Interviewer: A methionine on a target helix sits among the binder's aromatic side chains. It belongs to an SCP2 domain-containing protein from Gammaproteobacteria.

The target sequence is MDITLLLNTWQEALKDRFRSGFLPIEDTIFQFQFEAQAEAPLFLTANQQAFALFPGTHQVPTLTLFVSDHATALRLLTGEEDGMTAFMAGSYRADGNIILSQLLLYVFQQPALLQTQEVID

The starting minibinder, 69 residues long, is MDDVDELFKEYYDTDDDEERLEILYLIIQELEKEIDYYPEKDPDLRAILERMLNVVKKFYKSLKRKLQQ

Structure prediction before any mutation:
Amino acid sequence: MDITLLLNTWQEALKDRFRSGFLPIEDTIFQFQFEAQAEAPLFLTANQQAFALFPGTHQVPTLTLFVSDHATALRLLTGEEDGMTAFMAGSYRADGNIILSQLLLYVFQQPALLQTQEVID
Amino acid sequence: MDDVDELFKEYYDTDDDEERLEILYLIIQELEKEIDYYPEKDPDLRAILERMLNVVKKFYKSLKRKLQQ
């Protein structure tokens, strides 16, 4: 997939999901690295005001997430796949603060009433 | 919080099921302490911690059952 099209796809999927109220004022930099060799890296910056997506690898990311492919990472961000369950099962790895990795996923997830048609809690 | 992050790293780095069970027990205890410490001050952090706790408890119960077979 072309990186520009990929970034536009992520932007469209995430723009209406961004919940920034509990983020630090400073930028937090979330690096994504992918196990599939054709999946180019990208990073996301987020603060209390906005998020932005960039191709490539940041030199000093706050956290690096190692995921199988772009599609899986997007499912985690949108809440289509539960991030904590995926982490415990070994479906992705984080190089850094594990709680921060869950914070990243929480930032973009919809309120539970939309995502959980068969809510058990 | 730093204690919880270190325990998750140990869990991830450990292959032994009995060691993993002990680590999961400690993670549950630490998460419960963190949730009790931040009752109303940071509701989004509390929600994240509660989600983490629920998932860890599921893995703990599953692993405990496996080891008892």

How do they meet?

Designer: That methionine is the target's Met88. The binder's first and third helices lie against it and a largely hydrophobic surface that includes target Met84, Phe87, Ile98, Ile99 and Tyr106. Every structure and binding effect here comes from computation, with nothing measured.

Interviewer: Is the pair of binder substitutions L24K and V55T harmful or helpful?

Designer: Neither, the predictions suggest. Lys24, in the second helix, rests against target Met88, which leucine only grazed. Thr55, in the third, keeps valine's contacts with target Met84 and Thr85. Binder Tyr11 gains a hydrogen bond and Arg51 a salt bridge, yet the starting design stays ahead by default.

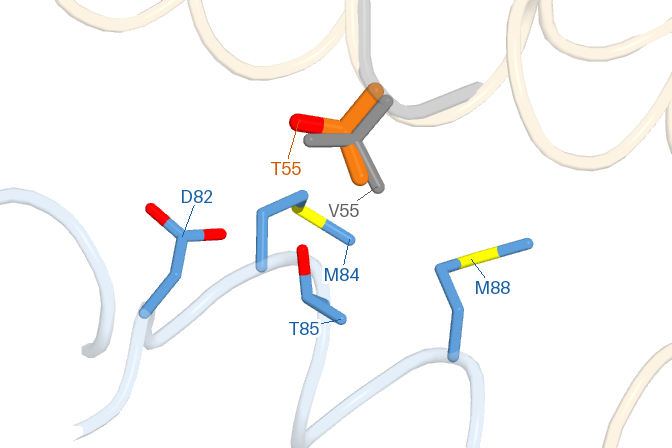
V55T near target Met84 and Thr85, with the old side chain gray, the new one orange and target residues blue. Throughout, dashed lines are the polar contacts of just the one model drawn; some don't hold up in repeat predictions, and the text doesn't count them.

Interviewer: Predict the consequence of V55T alone for target engagement.

Designer: Probably no change. Threonine is branched like valine and covers the same target residues, so a hydroxyl seems tolerable here. Binder Phe59 loses touch with target Ala89.

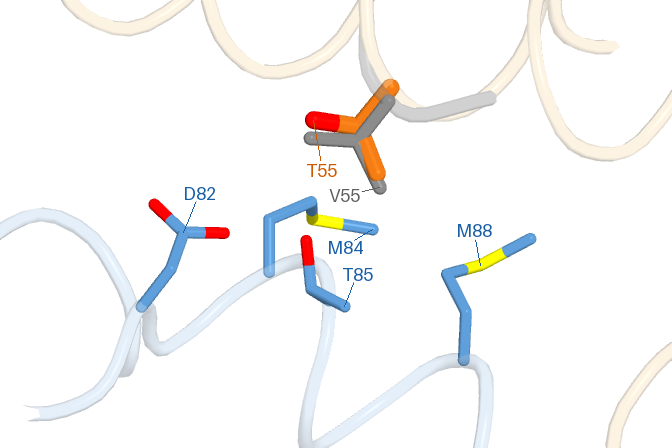
V55T beside target Asp82, Met84, Thr85 and Met88.

Interviewer: Is the variant with D5L and F8Y a stronger binder?

Designer: No, it's predicted to be weaker, and it has no reliable placement on the target. In the first helix, Asp5 was hydrogen-bonding to the backbone of target Ile98 and Ile99, while Phe8 nestled among target Met84, Phe87, Met88 and Ile98. Leucine's side chain cannot make those bonds, and tyrosine brings a hydroxyl into greasy surroundings. Either could be responsible.

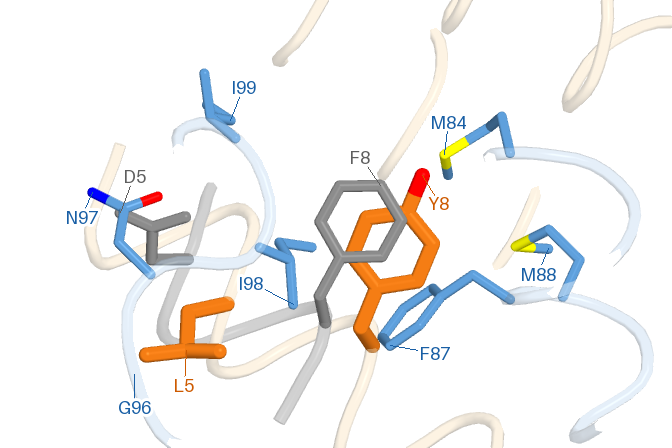
D5L and F8Y with target Met84, Phe87, Met88, Ile98 and Ile99.

Interviewer: Summarise the binding consequence of F8M.

Designer: Binding is modelled as unaltered. Methionine keeps target Met84, Phe87 and Ile98 but gives up Met88, and a few contacts shift elsewhere. This position apparently can do without an aromatic ring.

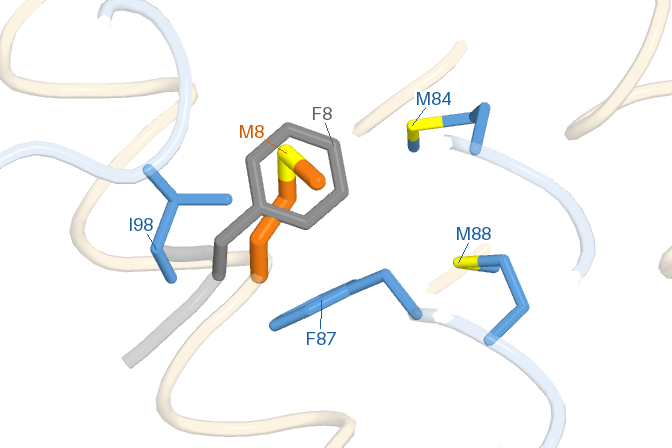
F8M among target Met84, Phe87, Met88 and Ile98.

Interviewer: Does F59V hurt or help?

Designer: Neither, by prediction. In the third helix, Phe59 spans target Met88 and Ala89, whereas valine reaches only Met88. Binder Val55 also lets go of target Thr85, so these outer contacts seem to matter little.

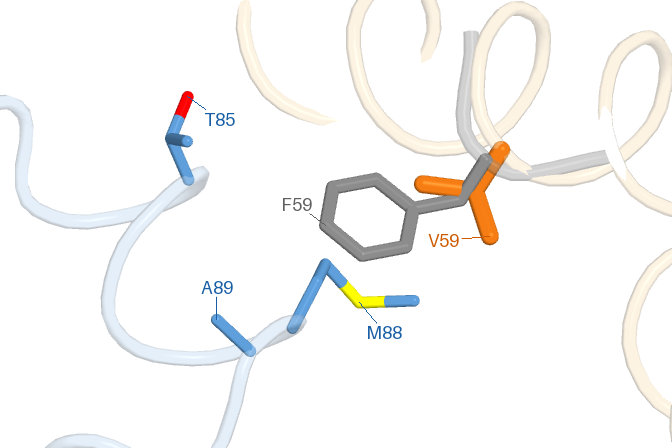
F59V near target Thr85, Met88 and Ala89.

Interviewer: What do you predict for engagement with D5N?

Designer: Probably about the same. Asparagine still lies against target Asn97 and bonds to the Ile98 backbone, though the bond to Ile99 goes. The negative charge looks dispensable when a similar polar group remains.

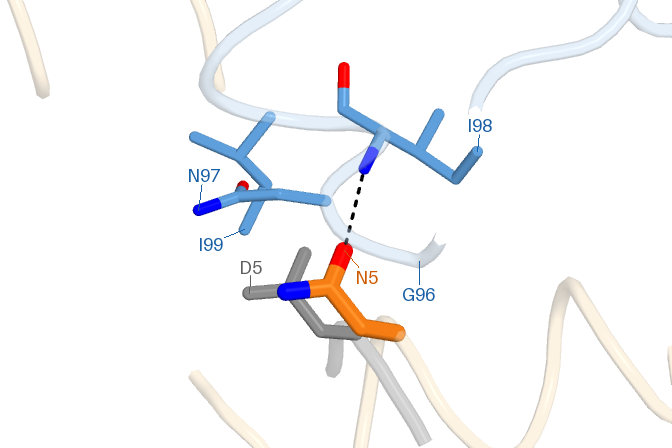
D5N beside target Asn97, Ile98 and Ile99.

Interviewer: Do Y12L and M52W together make a stronger binder?

Designer: No, it's expected to bind about as well. Leu12, in the first helix, keeps target Phe87 but loses Arg93. Trp52, in the third, adds target Phe87 and Met88 to methionine's contacts with Met84, Ile99 and Gln102. Binder Asp44 and Arg51 lose hydrogen bonds while Arg51 gains a salt bridge, so gains and losses may cancel.

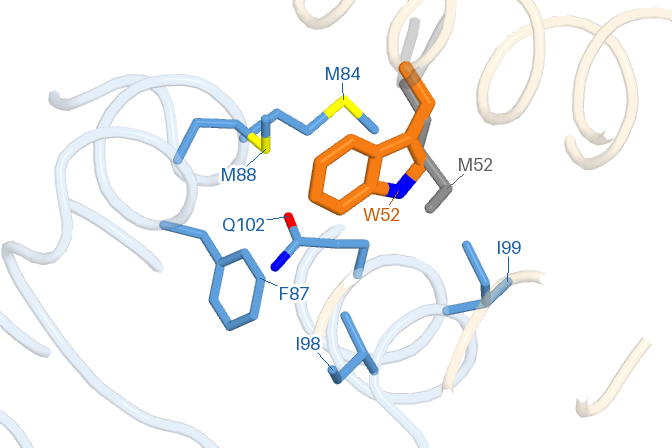
M52W among target Met84, Phe87, Met88, Ile99 and Gln102.

Interviewer: Sum up binding for D5W with F8V.

Designer: Reduced, according to the prediction, with no dependable bound arrangement. Bulky tryptophan replaces the aspartate that bonded to the target backbone, and valine may be too short to fill phenylalanine's place. I can't separate the two effects.

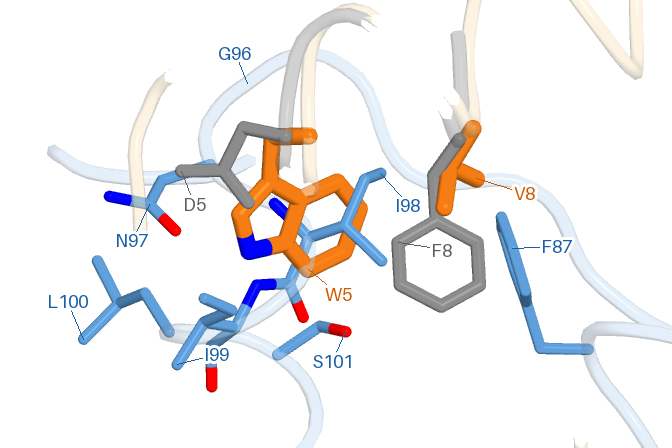
D5W and F8V laid onto the earlier design's pose, near target Phe87, Asn97, Ile98 and Ile99.

Interviewer: Is K9N harmful or helpful?

Designer: Apparently neither, in the model. Lys9, in the first helix, only brushes target Gly96, and asparagine only brushes Ile98, so one faint contact replaces another. The starting sequence is still the best design so far.

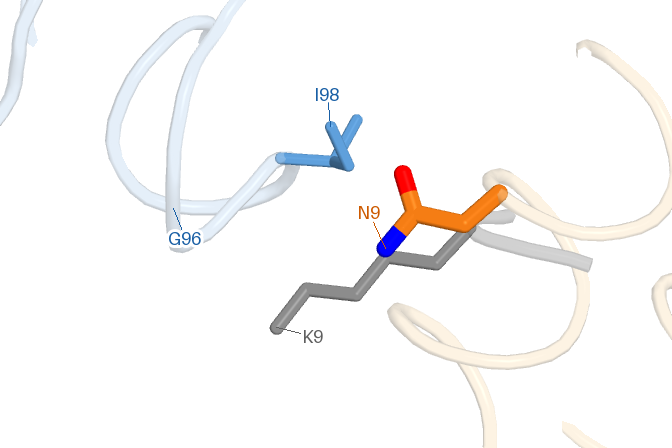
K9N near target Gly96 and Ile98.

Interviewer: Predict how F8L with Y12A affects engagement.

Designer: Probably much stronger engagement, and this becomes the best design so far. Leu8 keeps target Met84, Phe87 and Ile98 while releasing Met88. Ala12 scarcely reaches target Phe87, where tyrosine lay against both Phe87 and Arg93. Binder Lys9 now hydrogen-bonds to the backbone of target Gly96 and leans on Ile98. Removing two large rings may let the first helix settle better, but neither substitution can take the credit alone.

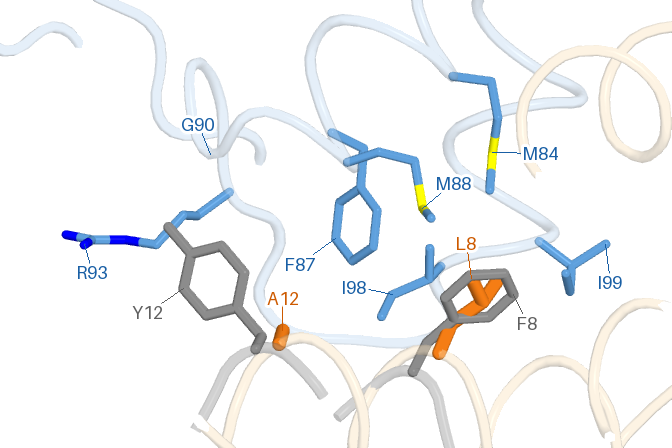
F8L and Y12A with target Met84, Phe87, Met88, Arg93 and Ile98.

Interviewer: On that new background, is the D17E variant a stronger binder?

Designer: No, its computed binding is similar. Position 17 is in the second helix, and neither acidic side chain makes lasting contact with the target.

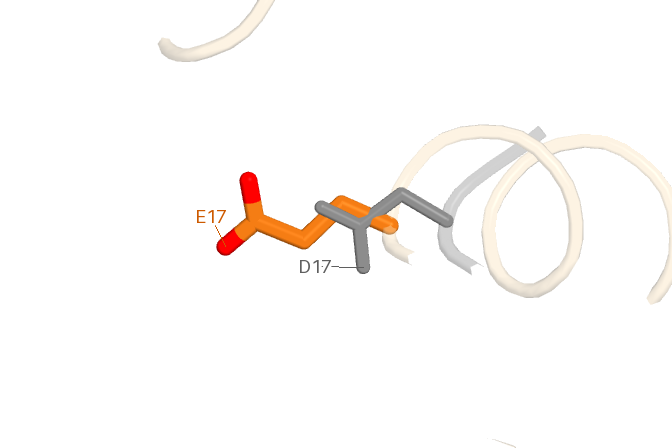
D17E, with no target residue close enough to draw.

Interviewer: Summarise what D36P does to binding.

Designer: It's predicted to be unaltered. Proline can disrupt a helix, but seems tolerated at this point in the second one. Like the aspartate, it has no persistent target contact.

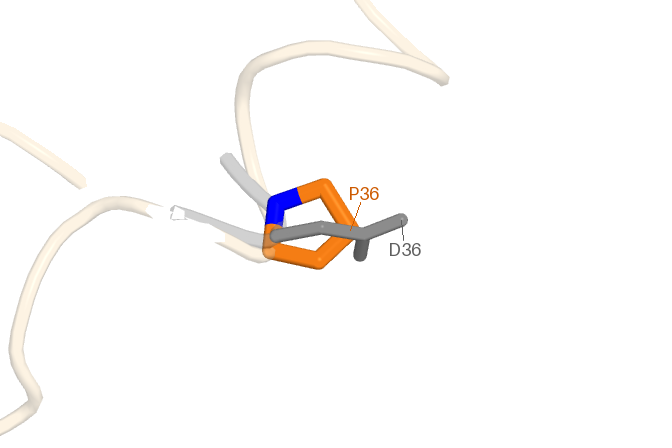
D36P, with no target residue near enough to show.

Interviewer: Is I48Q helpful or harmful?

Designer: Very harmful, the prediction says. Ile48, in the third helix, sits against target Leu103 and Tyr106. Glutamine touches both too, but puts a polar amide against hydrophobic surface, plausibly shedding water without finding a bonding partner. Binder Leu8 also shifts from target Met84 to Ile99.

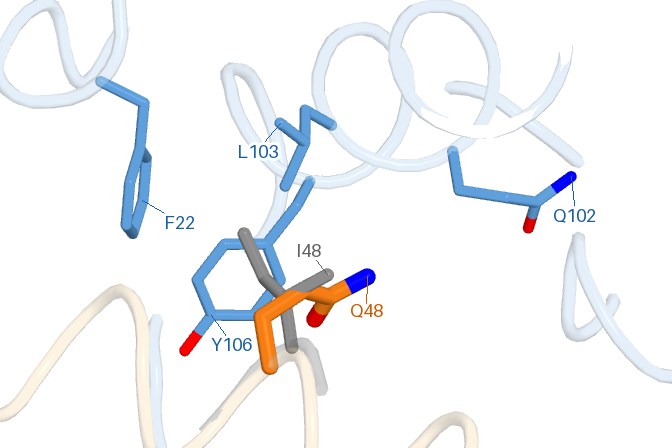
I48Q beside target Phe22, Gln102, Leu103 and Tyr106.

Interviewer: What would A12L with D44M do to engagement?

Designer: Probably weaken it. Leu12 presses on target Phe87, which alanine hardly met. Met44, in the third helix, touches target Phe22 and Tyr106, where aspartate in this background touches only Phe22. The added contacts don't explain the loss. Renewed bulk at position 12 might, but the two substitutions aren't separated.

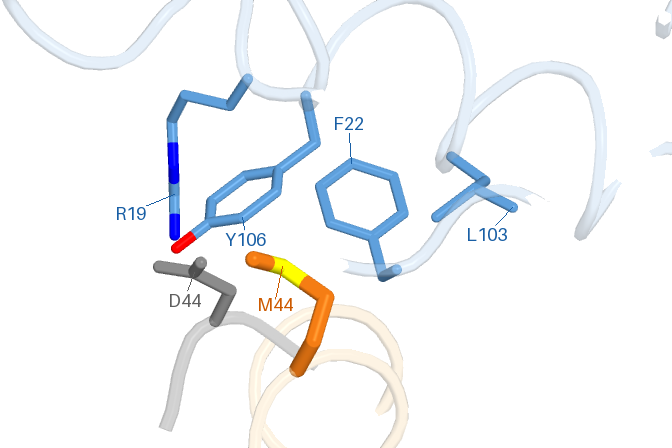
D44M near target Arg19, Phe22, Leu103 and Tyr106.

Interviewer: Is the K9H variant a stronger binder?

Designer: Yes, it's predicted to be stronger, and it joins Leu8 and Ala12 in the best design so far. Histidine keeps lysine's bond to the backbone of target Gly96 and its contact with Ile98, while binder Ala47 regains target Tyr106. A compact, less flexible side chain may hold that bond at lower cost, though the contacts alone don't establish that.

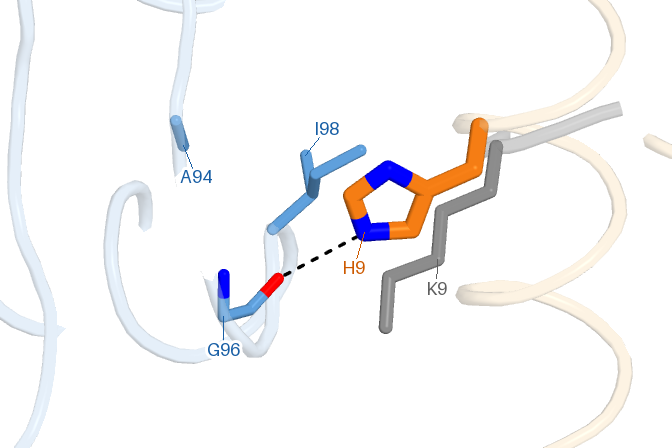
K9H beside target Ala94, Gly96 and Ile98.

Interviewer: Summarise the effect of A47I on that design.

Designer: Unaltered binding is expected. Both side chains meet target Tyr106 from the third helix, and the extra bulk finds no new partner.

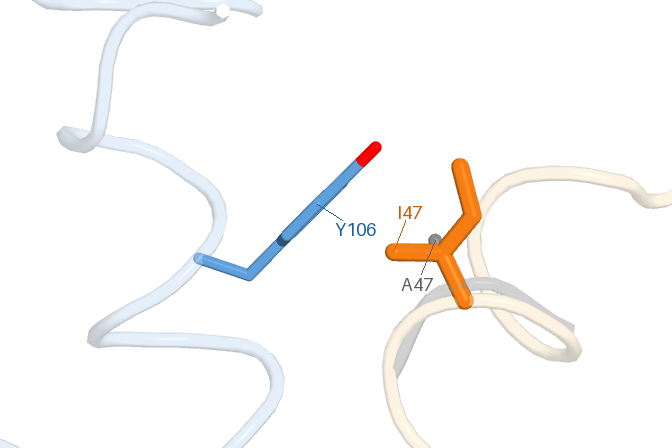
A47I next to target Tyr106.

Interviewer: Does D5N with D44A help or hurt?

Designer: Neither, going by the prediction. Asn5 keeps its bond to the backbone of target Ile98 and adds one to Gly96. Ala44 still touches target Phe22 and Tyr106 but loses the Tyr106 hydrogen bond that aspartate makes in this background, so that bond seems optional. Binder Arg20 also approaches the like-charged target Arg93.

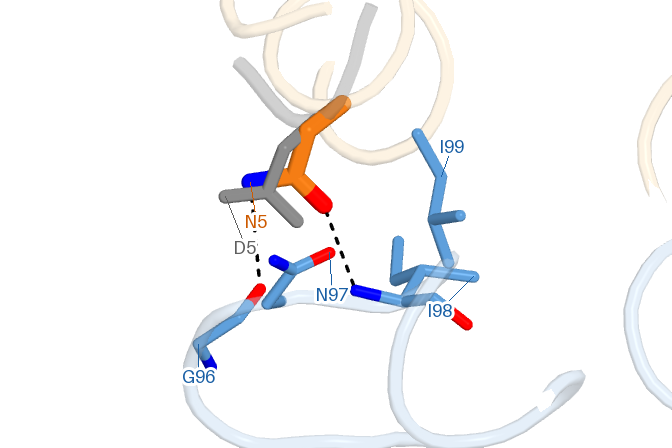
D5N with target Gly96, Asn97, Ile98 and Ile99.

Interviewer: Predict the consequence of V4I with E22S.

Designer: Probably no change in engagement. Ile4, in the first helix, rests on target Ile99 just as valine does. Binder position 22, in the second helix, makes no sustained target contact as either glutamate or serine.

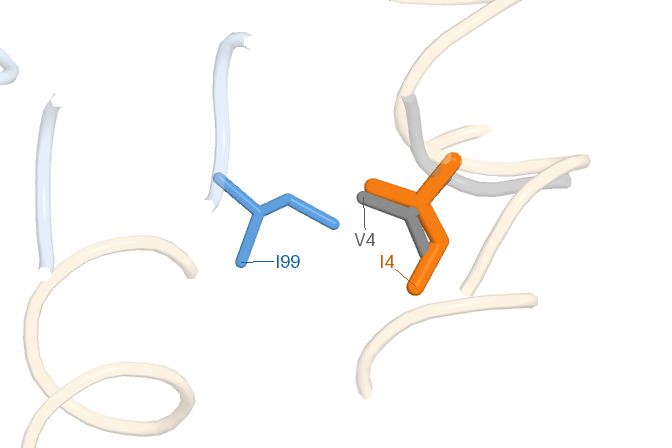
V4I next to target Ile99.

Interviewer: Is the variant with L8I and H9Y a stronger binder?

Designer: No, it's predicted to be far weaker. Ile8 touches the same target residues as leucine. Tyr9 keeps target Gly96 and Ile98, adds Phe87 and Ala94, and bonds to the Ala94 backbone. Elsewhere, binder Tyr11 and Asp44 lose their hydrogen bonds to target Met88 and Tyr106, and Ala47 leaves Tyr106. The larger ring or isoleucine's branching near the backbone may shift the whole binder, but I can't say which.

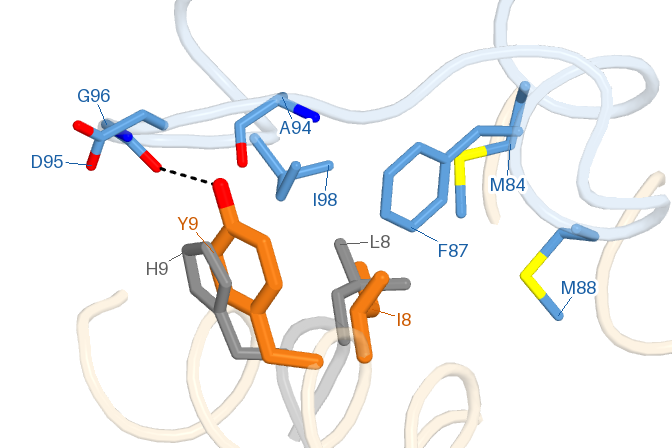
L8I and H9Y among target Met84, Phe87, Ala94, Gly96 and Ile98.

Interviewer: Which design comes out best overall?

Designer: The one carrying F8L, K9H and Y12A, which has a confidently modelled interface and is predicted to bind far better than the start.

Its sequence is MDDVDELLHEYADTDDDEERLEILYLIIQELEKEIDYYPEKDPDLRAILERMLNVVKKFYKSLKRKLQQ

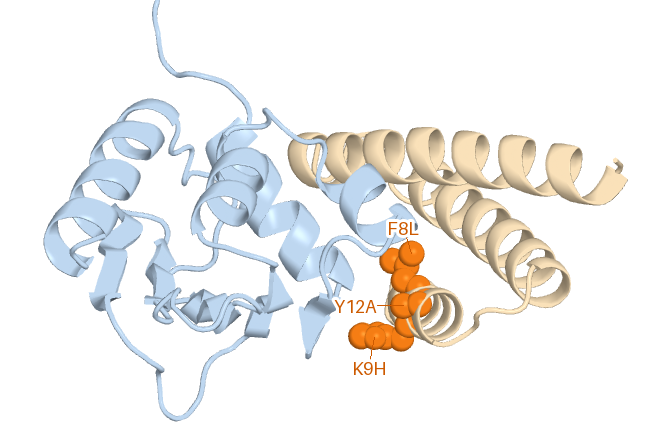
The final complex, with the target pale blue, the binder pale orange and the side chains that differ from the start as orange spheres.

Interviewer: What does this target want from a binder?

Designer: On the first helix, the predictions favor leucine at position 8, against target Met84, Phe87 and Ile98, paired with a small alanine at 12. They favor histidine at 9 and aspartate or asparagine at 5, bonding to the target backbone at Gly96 and Ile98 respectively. Tyr11 bonds to the backbone of target Met88.

On the third helix, they favor hydrophobic isoleucine at 48, against target Leu103 and Tyr106. Met52, Val55, Val56 and Phe59 cover the patch around target Met84 and Met88, and Arg51 pairs with target Asp82. Positions 47, 55 and 59 tolerate the alternatives tried, as do the second-helix positions that lack target contacts.

The clearest thing to avoid is a polar amide at 48. The predictions also disfavor hydrophobic replacements at 5, tyrosine or beta-branched residues at 8, tyrosine at 9, and leucine at 12 with methionine at 44, though each of those warnings comes from paired substitutions. Throughout, they favor side chains of suitable size and polarity over those that simply touch more of the target.